A binder for this site has to suit a chemically mixed surface, where aromatic rings lie beside polar side chains and backbone groups that need hydrogen-bond partners once water is displaced. The target is a PEP-CTERM sorting domain-containing protein from an Armatimonadota bacterium, and the binder is a 70-residue miniprotein. All structures and binding effects described here are computed, and none was measured in a laboratory.

Target sequence: MKFNRLAVVGATLFCLAGTSFAQFYGGDFDDRNGFAVDFDAYTYDDFDVTGAGLLVSDIYANCLTNATIGVMNWEIRSGISEGSGGILEASGSGAITQTATGRSGFGFDEYELRISGLATALAPGTYFVGVNVGDLLGARAFVSTTSGANSIGSPIGNGNTFLNSAFFGFTYTNWENLVGPGPWDVSYGVDGEAVPEPATLVALGIGLAALAARRRRS

Starting binder: MKLKITKKEAREKALELHRRLVVHPFRQEGDSLVSEDEDEEDYRALAKSLDKALRKLGFEDFEVSVVEED

Structure prediction before any mutation:
Amino acid sequence: MKFNRLAVVGATLFCLAGTSFAQFYGGDFDDRNGFAVDFDAYTYDDFDVTGAGLLVSDIYANCLTNATIGVMNWEIRSGISEGSGGILEASGSGAITQTATGRSGFGFDEYELRISGLATALAPGTYFVGVNVGDLLGARAFVSTTSGANSIGSPIGNGNTFLNSAFFGFTYTNWENLVGPGPWDVSYGVDGEAVPEPATLVALGIGLAALAARRRRS
Amino acid sequence: MKLKITKKEAREKALELHRRLVVHPFRQEGDSLVSEDEDEEDYRALAKSLDKALRKLGFEDFEVSVVEED
């Protein structure tokens, strides 16, 4: 039985196409509350990047709101603690797609507010994502609280959620210190592509060496 | 159950915080804050958190307490 050189090249290219989508999702609205993300307020919650890293393509927030929202500001930070924003790793602002989730609470409908088309690379570690939708001129927006239903990734339900807002008078303040004991988490998502692990790169190198060895024999 | 806050300026700030920071605020009933969905344990935890938040904002010489409704 003879193997075709195209079959070896095809197998090598298949290994290169083996990158996968990766997600973090904090979970669905749990009907407990919603936390301000309008005015200048950012609400942050943590997420882990595992493996060899993540190329972020999308950030989204499930928000209770009575507004049509056109633009969302976002931040990714590391090392937030009480009174400290840690390190700003990435930030941006852009047009969103606003899609009803079918959930509601406290007189508001819930909407997914999604920014797409990002190209933000994160090394492995723990980060915080935060969003802000600005002053809505009498309308309001609150990111939904969650208990982790339908969540993806980690950490889930750990209560590591912070407010930063000069307008409200708080600097990186844990939401438990504002609204009482939690755990409080919020309905954020981060989507992207997993960075290939070093073992994947070694397998590619072996495949290329095998291809090169077959060329010498032909 | 309801929350009482003894200092007017601190009470007004607590009401502002609840109206603006969260979608499910306490409502004002006279000089008190009330939530019909909370039990006594939740009120005591919230009182403790409000005390901490108001002190972070520089208020002093006030007390937050939980009292029974009539």

The binder meets the target with its first helix, the loop after it, and its second helix. Every mutation is in the binder, and each design is compared with its parent, the best design up to that point.

## Design 1: positions 17 and 56

Q: Would the Leu17Val and Lys56Ile variant be preferred over the parent for engaging the target?

A: No; neither is predicted to bind better, so the parent stays. In the first helix, the shorter Val17 still reaches target Phe170. In the second, Ile56 gives up lysine's salt bridge to target Glu82 and rests against target Asn177. Some packing elsewhere disappears, including that of binder Ala53 on target Phe170. The salt bridge may be dispensable, or the two mutations may offset each other.

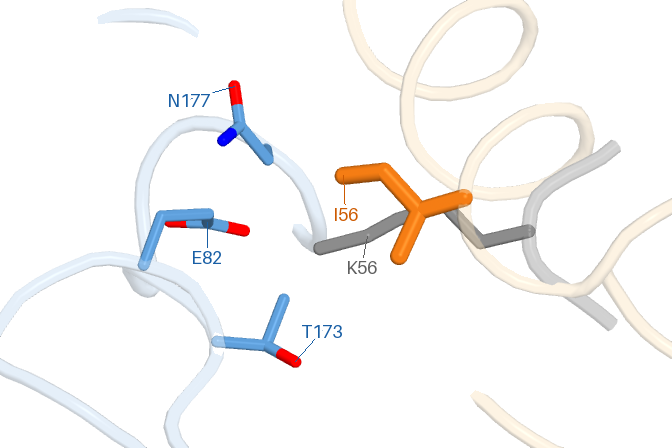
Lys56Ile, with the old side chain in gray, the new one in orange, and target Glu82, Thr173 and Asn177 in blue. These views use one predicted model apiece and draw its polar contacts as dashes; the text follows the consensus of the predictions, so the two can differ.

## Design 2: positions 23 and 56

Q: What is the verdict on Val23Ala with Lys56Ile: a help, a hindrance, or neither?

A: A predicted help, and this becomes the parent. In the loop, Ala23 keeps the backbone hydrogen bonds to target Asn33 and Gly34 and still fits against target Phe106, Phe108 and Phe142. Ile56 now lies on target Phe170, a suitable partner for a hydrocarbon side chain. Either mutation, or both, could account for the gain.

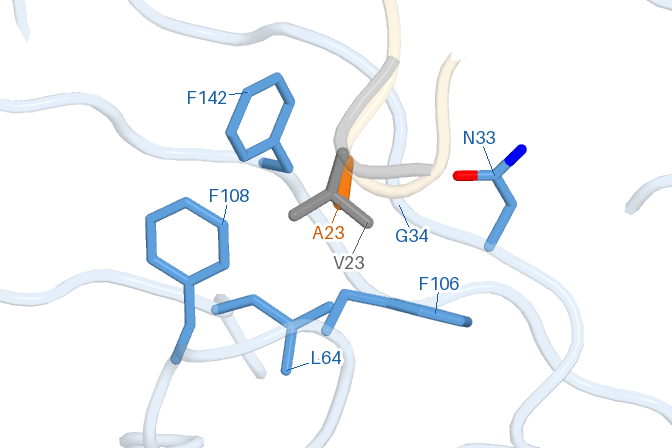
Val23Ala beside target Asn33, Gly34, Leu64, Phe106, Phe108 and Phe142.

## Design 3: position 39

Q: What happens to binding with Asp39Thr?

A: It is predicted to weaken, and the mutation is dropped. Neither residue at this loop position makes lasting contact with the target, although binder Ser49 loses its packing against target Asn177. The cause may be indirect, and the contacts do not establish it.

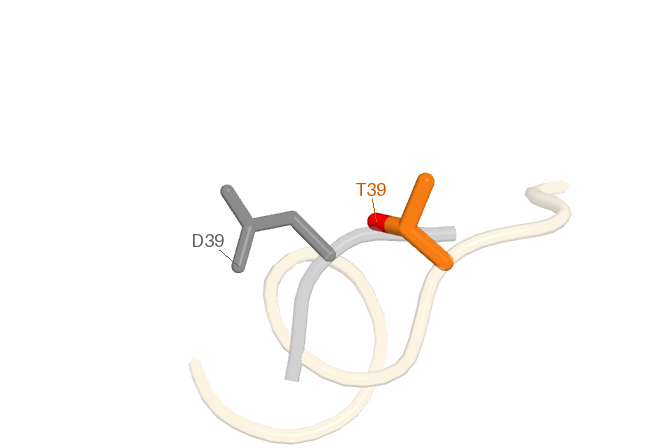
Asp39Thr, with no target residue close enough to draw.

## Design 4: position 53

Q: Should Ala53Ser be avoided?

A: Not necessarily; it is predicted to be neutral, and the parent keeps alanine. Ser53, in the second helix, remains against target Phe170 and also touches target Leu178. A small hydroxyl group seems to fit here without offering an advantage.

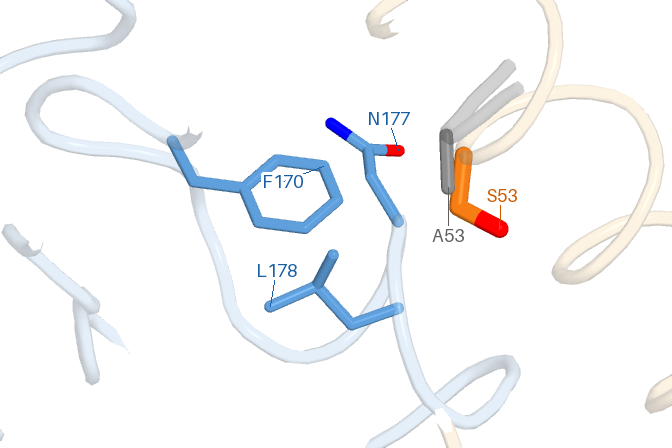
Ala53Ser beside target Phe170, Asn177 and Leu178.

## Design 5: positions 21 and 52

Q: Would Leu21Tyr with Lys52His engage the target better than the parent?

A: No, the parent is predicted to bind far better and is retained. The variant has no reliable placement, so its contacts are unknown. In the parent, Leu21 forms a backbone hydrogen bond with target Ala36 and nestles among target Leu163, Phe168 and Trp175, while Lys52 hydrogen-bonds to target Asn177. Tyrosine may crowd that nonpolar pocket, and histidine may fall short of the asparagine.

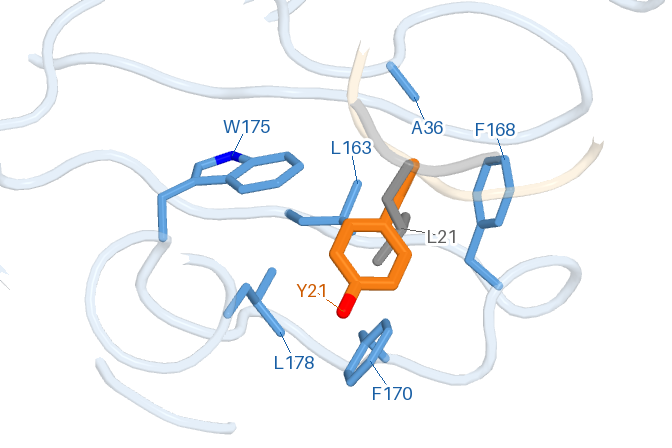
Leu21Tyr beside target Ala36, Leu163, Phe168, Phe170, Trp175 and Leu178.

## Design 6: positions 17 and 22

Q: Are Leu17Tyr and Val22Lys together a help, a hindrance, or neither?

A: A large predicted hindrance, so both are discarded. No convincing bound arrangement emerges. The parent's Leu17 sits on target Phe170, and its Val22 against target Asn33 and Phe35. A bulky ring at 17 or a long, charged side chain at 22 could spoil the fit, but this pairing cannot tell us which.

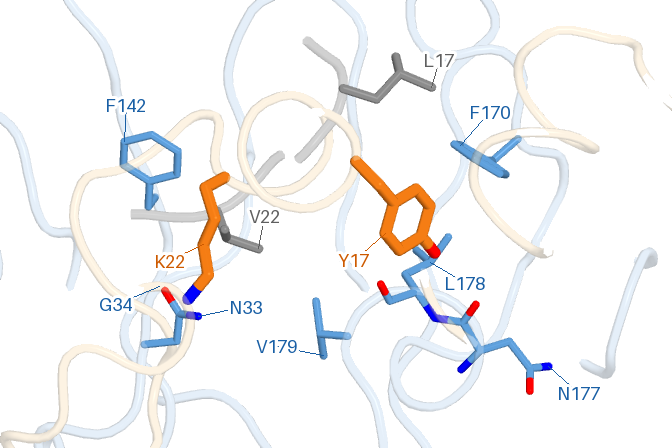
Val22Lys and Leu17Tyr laid onto the parent's pose, near target Asn33, Gly34, Phe142, Phe170, Asn177, Leu178 and Val179.

## Design 7: position 20

Q: What happens if we go with Arg20Val?

A: Predicted binding gets much weaker, with no trustworthy pose, and arginine stays. Arg20, in the first helix, makes a backbone hydrogen bond to target Arg140 and lies against target Phe168. Valine probably lacks the reach to cover that ring, and its branching next to the backbone may also unsettle the helix.

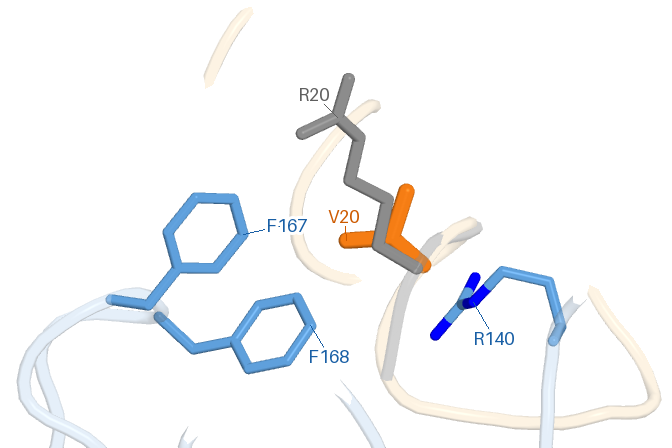
Arg20Val beside target Arg140, Phe167 and Phe168.

## Design 8: positions 11 and 22

Q: Should Arg11Phe with Val22Thr be avoided?

A: No, the pair boosts predicted binding and is carried forward. Position 11, in the first helix, has no steady hold on the target with either side chain. Thr22 only brushes its surroundings, including target Asn33 and Phe35, where valine packed. Nearby, binder His18 gains a hydrogen bond to the backbone of target Leu178 and touches target Val179, while binder Leu21 reaches target Phe170. The first helix may be seated better, though neither mutation can be credited alone.

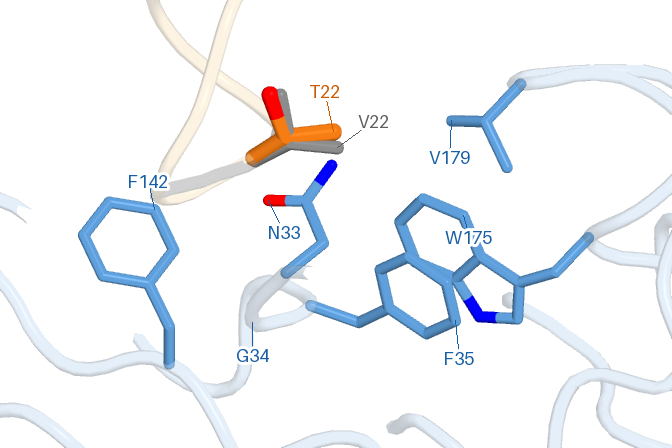
Val22Thr among target Asn33, Gly34, Phe35, Phe142, Trp175 and Val179.

## Design 9: positions 22 and 23

Q: Would the Thr22Ser and Ala23Trp variant be preferred over the parent?

A: No, the parent is expected to bind far better and remains in place. The variant cannot be positioned with confidence. Serine removes only a methyl group from a lightly touching residue, whereas tryptophan puts a double ring where Ala23 already meets target Gly34, Phe106, Phe108 and Phe142. Crowding at 23 is the likelier explanation, though it is not tested separately.

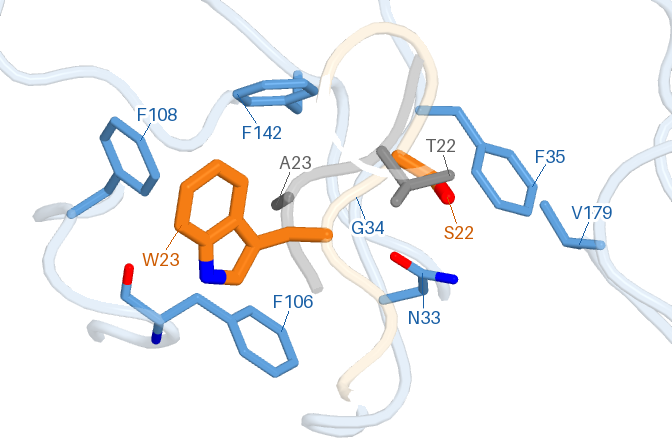
Ala23Trp and Thr22Ser near target Asn33, Gly34, Phe35, Phe106, Phe108, Phe142 and Val179.

## Design 10: position 57

Q: What is the verdict on Leu57Ala?

A: A large hindrance to predicted binding, so leucine is kept. From the second helix, Leu57 covers target Gly169 and Phe170, which alanine no longer steadily reaches. Binder Ser49 also loses its hydrogen bond to the backbone of target Glu176. Leucine's nonpolar bulk appears to hold this helix against the target.

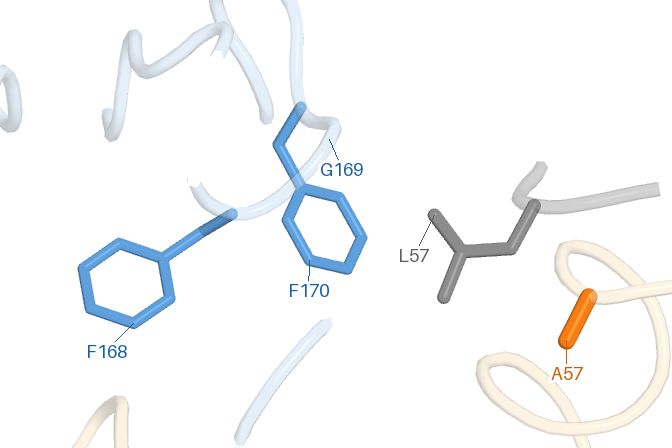
Leu57Ala beside target Phe168, Gly169 and Phe170.

## Design 11: positions 23 and 56

Q: What happens to binding with Ala23Val and Ile56Lys?

A: It weakens in the prediction, and the parent stands. Both mutations restore starting residues. Val23 keeps the backbone hydrogen bonds and adds packing on target Asn33 and Leu64. Lys56 regains the salt bridge to target Glu82 and touches target Thr173, but leaves target Phe170, while binder Lys52 loses its packing on target Asn177. As in design 2, alanine and isoleucine are the favored pair, so extra contacts need not mean a better fit.

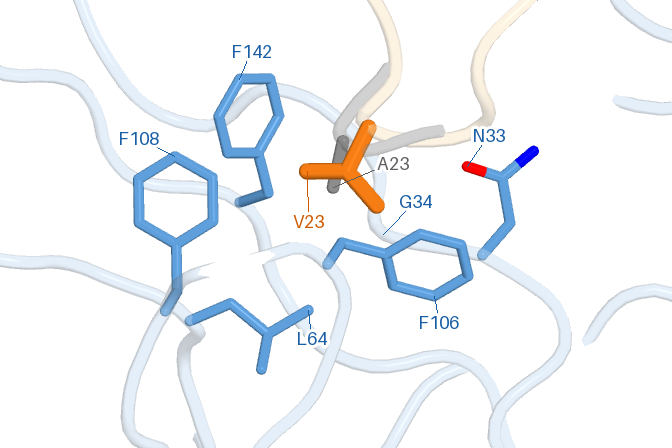
Ala23Val beside target Asn33, Gly34, Leu64, Phe106, Phe108 and Phe142.

## Design 12: positions 46 and 53

Q: Should Leu46Gln with Ala53Leu be avoided?

A: Yes, predicted binding drops sharply, and neither is adopted. The variant finds no dependable pose. Along the parent's second helix, Leu46 touches target Val179 and Ala53 touches target Phe170. Glutamine brings a polar amide to a nonpolar contact, while leucine may overfill a space that accepts alanine or serine. Either could be responsible.

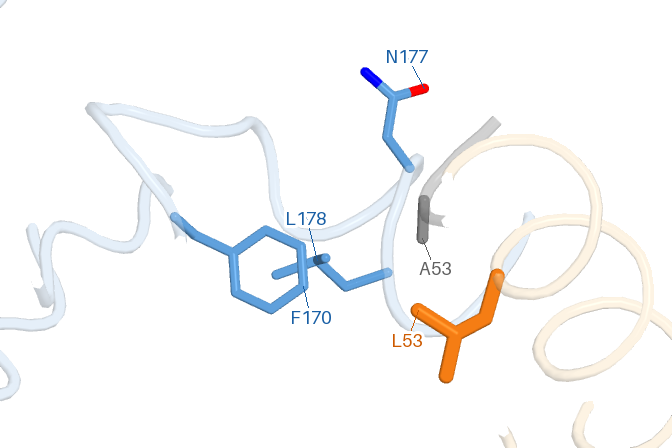
Ala53Leu beside target Phe170, Asn177 and Leu178.

## Design 13: positions 19, 22 and 24

Q: Would Arg19Tyr, Thr22Leu and His24Tyr together be preferred over the parent?

A: No, the parent is predicted to bind better and is kept. Tyr19, like arginine, only grazes target Arg140. Leu22 packs against target Asn33, Phe35 and Val179. Tyr24 keeps the backbone hydrogen bond to target Asn33 and the contact with target Phe106, but no longer packs on that asparagine. Meanwhile, binder His18 leaves target Val179 and binder Leu21 leaves target Phe170, undoing packing gained in design 8. A bulkier loop may displace the neighboring helix.

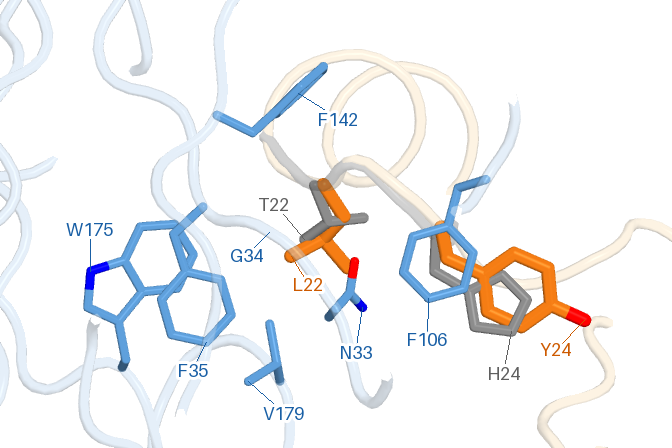
Thr22Leu and His24Tyr near target Asn33, Gly34, Phe35, Phe106, Phe142, Trp175 and Val179.

## Design 14: position 19

Q: Is Arg19Lys a help, a hindrance, or neither?

A: Neither, according to the prediction, so arginine remains. Both side chains are long and positive, and both residues only skim target Arg140. Binder Leu46 picks up a contact with target Gly180, to no evident benefit.

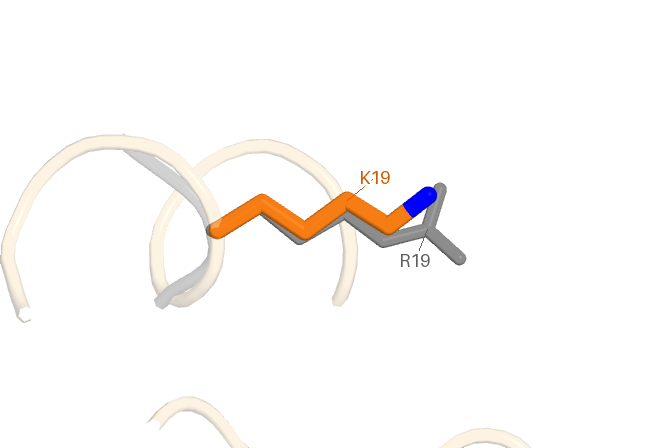
Arg19Lys, with no target residue close enough to draw.

## Design 15: position 24

Q: What happens if we choose His24Asn?

A: Predicted binding improves, giving a new parent. Asn24 preserves the loop's backbone hydrogen bond to target Asn33 and its packing on target Asn33 and Phe106. Its side chain also hydrogen-bonds to the backbone of target Arg32. As this is the only mutation, the gain belongs to it, probably because the compact amide reaches a partner that histidine's ring does not.

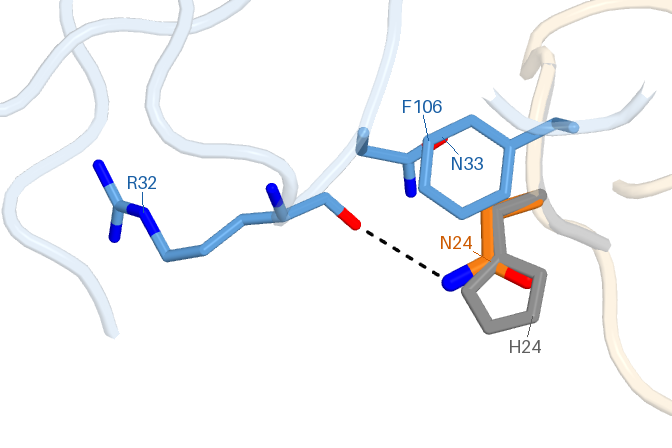
His24Asn beside target Arg32, Asn33 and Phe106.

## Design 16: positions 7, 17 and 46

Q: Should the combination of Lys7Glu, Leu17Val and Leu46Phe be avoided?

A: No, it strengthens predicted binding, and all three are carried forward. Position 7 has no lasting target contact before or after, and Val17 keeps leucine's contact with target Phe170. Leu46 only skims target Val179, Gly180 and Pro181, whereas Phe46 settles against the proline, a common partner for aromatic rings. That is a plausible but unisolated source of the gain. Elsewhere, binder Leu21 trades packing on target Leu163 for Ala36, and binder Arg20 leaves target Phe167 and approaches the like charge of target Arg140.

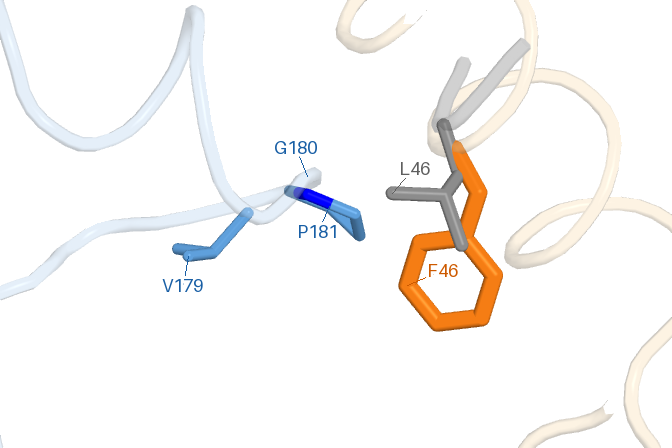
Leu46Phe beside target Val179, Gly180 and Pro181.

## Design 17: position 37

Q: Would the Asp37Leu variant engage the target better than the parent?

A: No, the parent is predicted to bind far better and stays. Neither residue at this loop position steadily touches the target. Binder Arg20, Leu21 and Phe46 gain packing on target Phe167, Leu163 and Val179, respectively, while Leu21 loses its packing on target Ala36. These shifts do not explain so large a drop. Like Asp39, this aspartate may support the binder's own shape or charge balance.

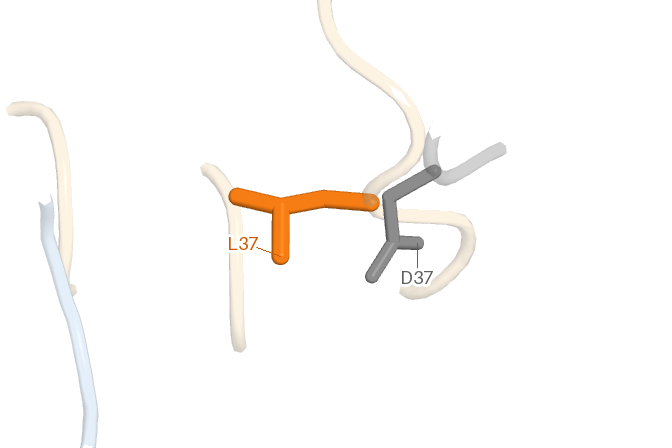
Asp37Leu, with no target residue close enough to draw.

## Design 18: positions 53 and 68

Q: What is the verdict on Ala53Ser with Glu68Pro?

A: A predicted hindrance, and both are set aside. Ser53 again touches target Phe170 and Leu178, while position 68, near the binder's end, makes no steady contact either way. Binder Arg20 and Leu21 shift back toward target Phe167 and Leu163. Since serine alone is neutral in design 4, suspicion falls on proline, which restricts the backbone and removes a negative charge. The parent has changed since then, however, so this remains uncertain.

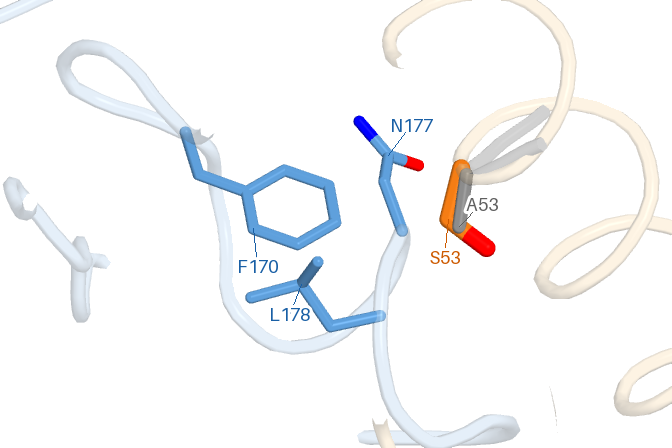
Ala53Ser beside target Phe170, Asn177 and Leu178.

## What this target wants from a binder

The best overall is design 16, which has a confidently modelled interface and is predicted to bind far better than the start. It carries Lys7Glu, Arg11Phe, Leu17Val, Val22Thr, Val23Ala, His24Asn, Leu46Phe and Lys56Ile.

Final binder: MKLKITEKEAFEKALEVHRRLTANPFRQEGDSLVSEDEDEEDYRAFAKSLDKALRILGFEDFEVSVVEED

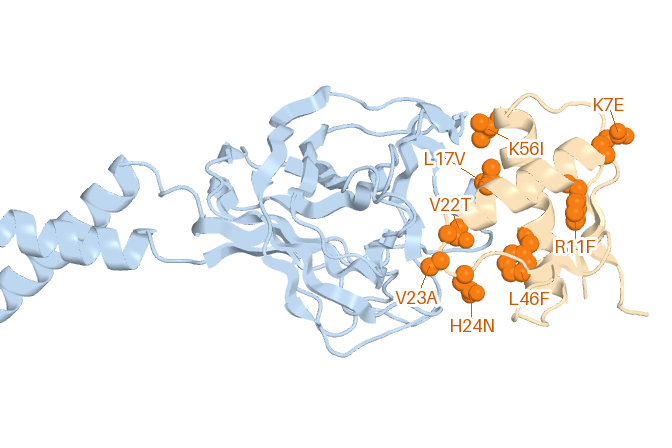
The whole final complex, with the target in pale blue, the binder in pale orange, and side chains that differ from the start as orange spheres.

The predictions favor surrounding target Phe170 with aliphatic side chains: binder Val17, Leu21, Ala53, Ile56 and Leu57. Position 57 needs leucine's reach, while 53 appears to suit a small residue. Binder Arg20 and Leu21 cover target Phe168, and Leu21 also meets target Trp175.

In the loop, the favored residues are compact: threonine at 22, alanine at 23 against target Phe106 and Phe142, and asparagine at 24 for its hydrogen bond to the backbone of target Arg32. Backbone hydrogen bonds tie binder positions 21, 23 and 24 to target Ala36, Gly34 and Asn33. At the target's helix and the loop beyond it, binder His18 and Ser49 supply hydrogen bonds to the backbone, and Phe46 rests on target Pro181.

The clearest predicted penalties come from shortening binder Arg20 or Leu57, or replacing Asp37 or Asp39, even though these aspartates make no steady target contact. With less certainty, because they appear only in combinations, the predictions also argue against large aromatics at 17, 21 and 23, lysine or leucine at 22, glutamine at 46 and leucine at 53.